The target is human trefoil factor 2.

Target sequence: EKPSPCQCSRLSPHNRTNCGFPGITSDQCFDNGCCFDSSVTGVPWCFHPLPKQESDQCVMEVSDRRNCGYPGISPEECASRKCCFSNFIFEVPWCFFPKSVEDCHY

Starting binder sequence: SLYELLKRRAFLMEILHMIYTYVKDEGINDKEIKSLIKEARILIEKGNPESFDIAKNKILKLYKMVMKYEPEEPFRKKLNKAIKELRQ

All structures and effects described here are predictions from a structural model, plausible but not verified by experiment.

Round 1 makes H17K in the binder's first helix. The starting design has no reliably modelled position on the target, so His17 has no contacts to report. The predicted effect is negative. The variant with the longer, positively charged lysine also lacks a defined position, leaving the decline unexplained.

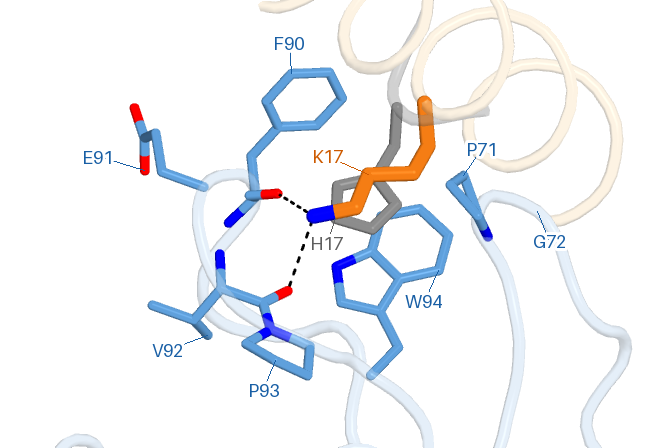
H17K near target Phe90, Val92 and Trp94, with the old side chain in gray, the new one in orange and target residues in blue. Only one of the repeated predictions is pictured each time, with dashes for its possible hydrogen bonds; only those that persist from model to model count as bonds in the text.

Round 2 tries M13W on the starting design, at a helix 1 methionine with no established partner. The mutation is predicted to be tolerated, without benefit, and is not kept. The large aromatic ring does not settle the binder onto the target.

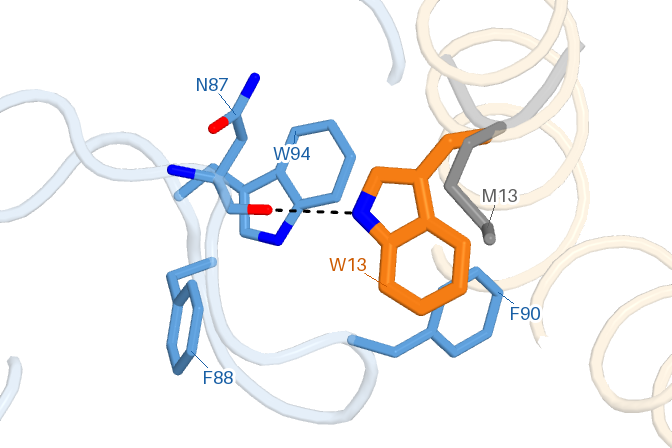
M13W with target Asn87, Phe88, Phe90 and Trp94.

Round 3 combines D25I+P74Y, in helices 1 and 4, where neither original residue has dependable contacts. The variant is a poorer predicted binder and is dropped. Both new side chains offer more nonpolar surface, but placement stays uncertain, and neither can be singled out as the cause.

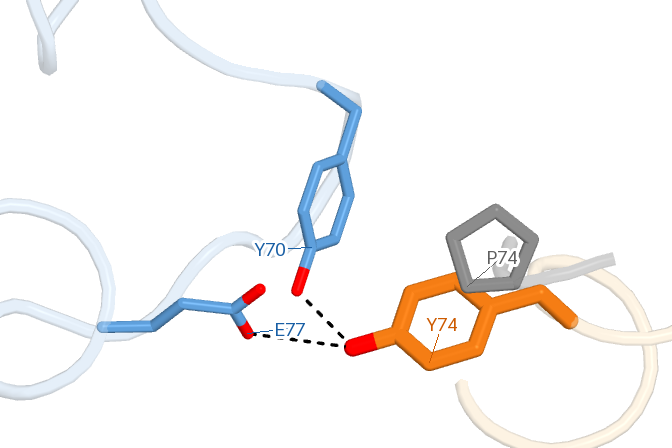
P74Y with target Tyr70 and Glu77.

Round 4 replaces two helix 1 tyrosines, neither with assignable contacts, through Y20N+Y22M. The predicted effect is about neutral, and the tyrosines stay. With no clear binding mode before or after, this says little about what either ring could contribute.

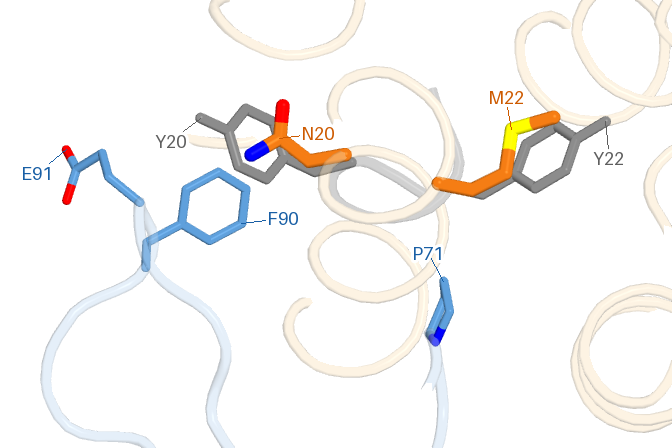
Y20N+Y22M with target Pro71, Phe90 and Glu91.

Round 5 makes L2P+E85K, near the binder's two ends in helices 1 and 4, again at residues without known partners. By the model, the variant is about as likely to bind as before, and it is not retained. No definite interface forms. Proline usually disrupts helices, but may cost little so close to the start of the chain.

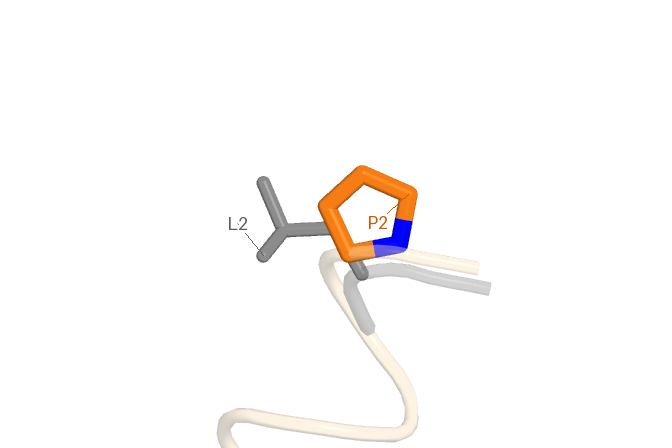
L2P, with no target residue near enough to be drawn.

Round 6 tests Y22V alone, with the contacts of the binder's Tyr22 still undefined. The change is computed to be unfavorable and is discarded. The variant has no trustworthy contacts to explain this, although valine suits a helix less well than the methionine tolerated here in round 4.

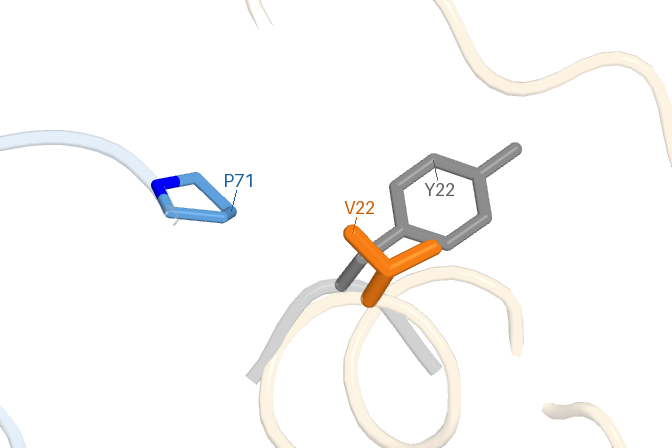
Y22V with target Pro71.

Round 7 introduces T21M in helix 1, where the threonine has no identifiable partner. The result is a better predicted binder and becomes the parent sequence for further mutations. The binder now takes a defined position, with Met21 resting against target Pro71 and Pro93. A flexible, nonpolar side chain probably reaches these two loop prolines better than a short, polar threonine, and methionine also favors helix formation.

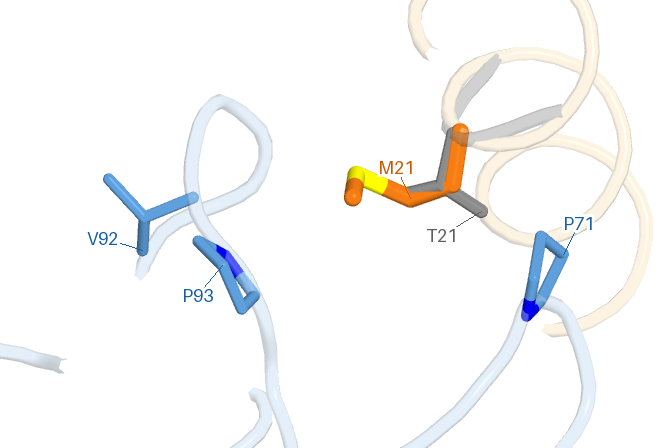
T21M with target Pro71, Val92 and Pro93.

Round 8 makes H17Q+M21S. In the parent sequence, Met21 covers the two prolines, while His17 lies against target Phe90 and Trp94 and hydrogen bonds to Trp94 and the backbone of Phe90 and Val92. The pair is predicted to be damaging and is rejected. The binder loses its defined position, plausibly because both the histidine ring and the methionine's reach are gone, though their shares cannot be separated.

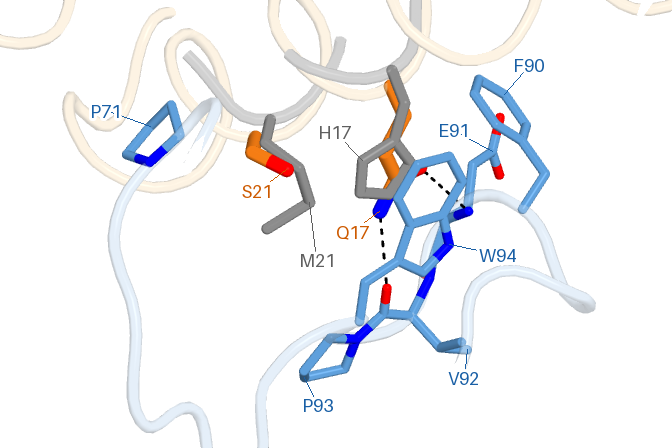
H17Q+M21S with target Pro71, Phe90, Val92, Pro93 and Trp94.

Round 9 brings R41H+D53E. The binder's Arg41, in helix 2, touches target Phe90 and forms a salt bridge with target Glu91, whereas Asp53, in helix 3, has no lasting contact. The predicted effect is positive, and both mutations enter the parent sequence. His41 keeps the Phe90 contact without the salt bridge, and Glu53 stays off the interface. The charge pair therefore seems dispensable. A compact ring may suit Phe90 better, but neither mutation is tested alone.

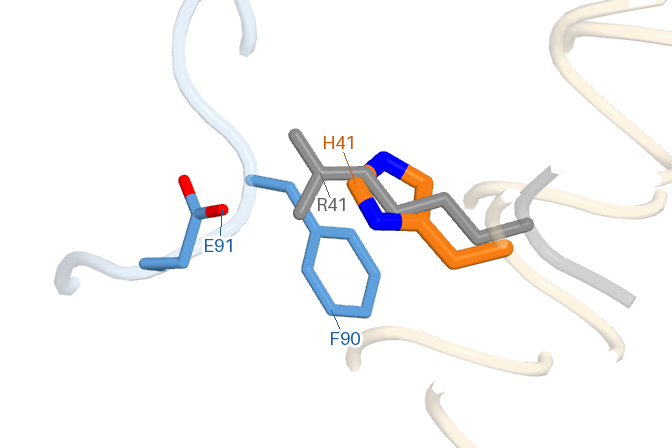
R41H with target Phe90 and Glu91.

Round 10 pairs M21S+D25L in helix 1. Met21 spans target Pro71 and Pro93, and Asp25 only grazes target Asn67 and Pro71. This variant is less likely to bind, by the model, so the parent sequence stands. Ser21 and Leu25 both touch Pro71, but position 21 no longer reaches Pro93. Elsewhere, binder Met13 gains contact with target Trp94, binder Lys78 hydrogen bonds to the backbone of target Gly72, and binder Tyr20 loses its hydrogen bond to the backbone of target Glu91. The gains apparently fail to offset the losses.

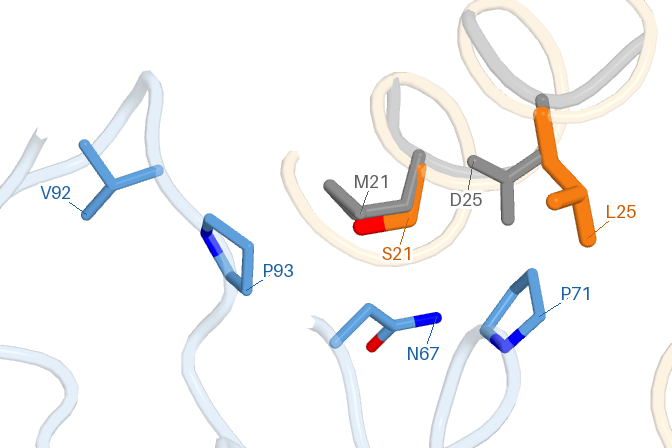
M21S+D25L with target Asn67, Pro71, Val92 and Pro93.

Round 11 tries D25L+I42K, changing the same marginally engaged Asp25 along with Ile42, a helix 2 residue with no persistent target contact. The combination is predicted to be advantageous and is carried forward. Leu25 sits against target Pro71, while Lys42 finds no regular partner. Leucine probably matches the nonpolar proline ring better than a charged aspartate does, although a contribution from Lys42 cannot be excluded. The comparison also points to M21S as the likely liability in round 10.

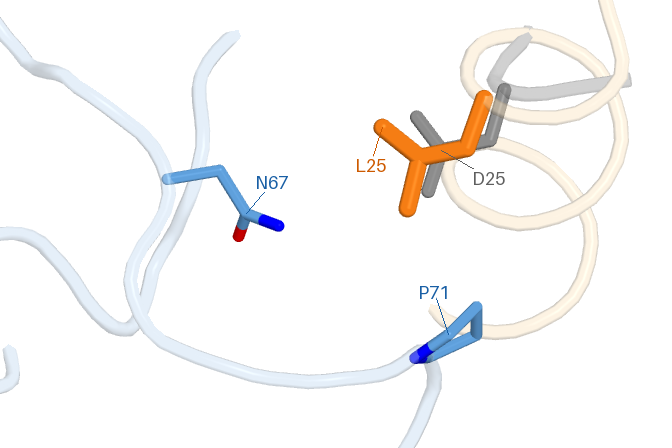
D25L with target Asn67 and Pro71.

Round 12 makes M13L+H17L, one turn apart on helix 1. Both original residues now contact target Phe90 and Trp94, and His17 also supplies its hydrogen bonds to that loop. The predicted effect is strongly negative, and neither mutation is kept. The model can no longer place the binder reliably. Leucine's side chain cannot hydrogen bond, which suggests that nonpolar bulk is insufficient at position 17, though M13L may add to the damage.

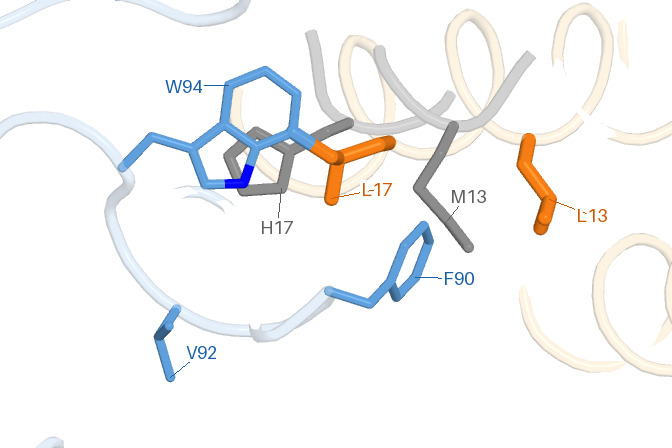
M13L+H17L with target Phe90, Val92 and Trp94.

Round 13 applies H17K alone to the parent sequence, where His17 hydrogen bonds to target Phe90, Val92 and Trp94. The variant is a far poorer predicted binder and is set aside. The defined interface disappears, and here the loss traces to one position. Lysine can donate hydrogen bonds, but presumably cannot reproduce the way a flat, rigid histidine presents its nitrogens while lying against aromatic rings. The same reasoning fits the glutamine and leucine variants.

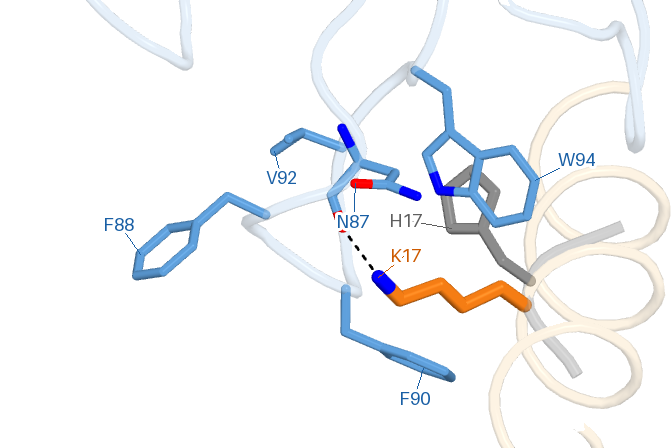
H17K with target Asn87, Phe88, Phe90, Val92 and Trp94.

Round 14 introduces L16A+K46E. Leu16, in helix 1, leans on target Phe90, and Lys46, in helix 2, has no consistent contact. The pair is computed to be slightly favorable and is adopted. Ala16 still touches Phe90, and Glu46 remains unengaged. A smaller side chain might leave the ring more room, but the contacts do not clearly explain this small gain or which mutation provides it.

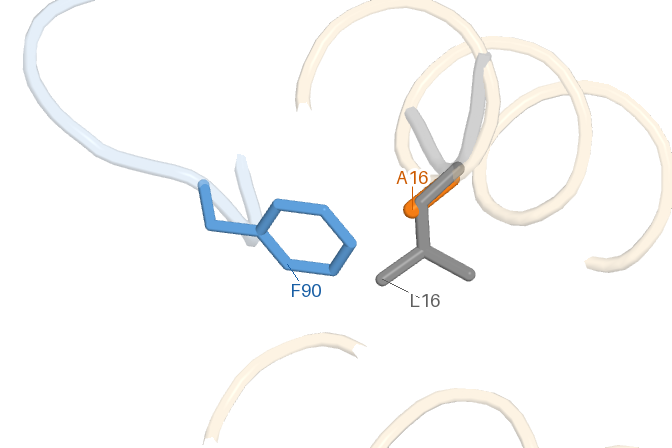
L16A with target Phe90.

The best design overall comes from round 14 and carries L16A+T21M+D25L+R41H+I42K+K46E+D53E. It is a far better predicted binder than the starting design, although confidence in its modelled interface is only moderate.

Final binder sequence: SLYELLKRRAFLMEIAHMIYMYVKLEGINDKEIKSLIKEAHKLIEEGNPESFEIAKNKILKLYKMVMKYEPEEPFRKKLNKAIKELRQ

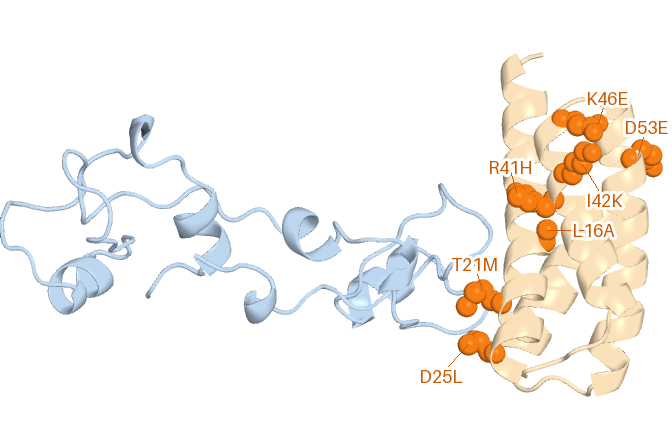
The whole final complex, with the target in pale blue, the binder in pale orange and side chains that differ from the start as orange spheres.

The predictions favor a binder that lays helix 1 across two target loops, one around Pro71 and the other running from Phe90 to Trp94. The clearest preferences are histidine at binder position 17, combining ring packing with hydrogen bonds, and a long nonpolar residue such as methionine at 21, bridging target Pro71 and Pro93.

Around these, binder Met13, Ala16, Tyr20, Ile37 and His41 surround target Phe90, with Tyr20 also hydrogen bonding to the backbone of target Glu91. Binder Met18, Tyr22, Leu25 and Phe75 give target Pro71 a largely nonpolar cover, and binder Pro74 and Lys78 rest against target Tyr70. Alanine at 16, leucine at 25 and histidine at 41 appear suitable, though each is tested only alongside another mutation, and a salt bridge from position 41 seems unnecessary. The predictions argue against replacing His17, putting a short polar residue at 21, or placing valine at 22.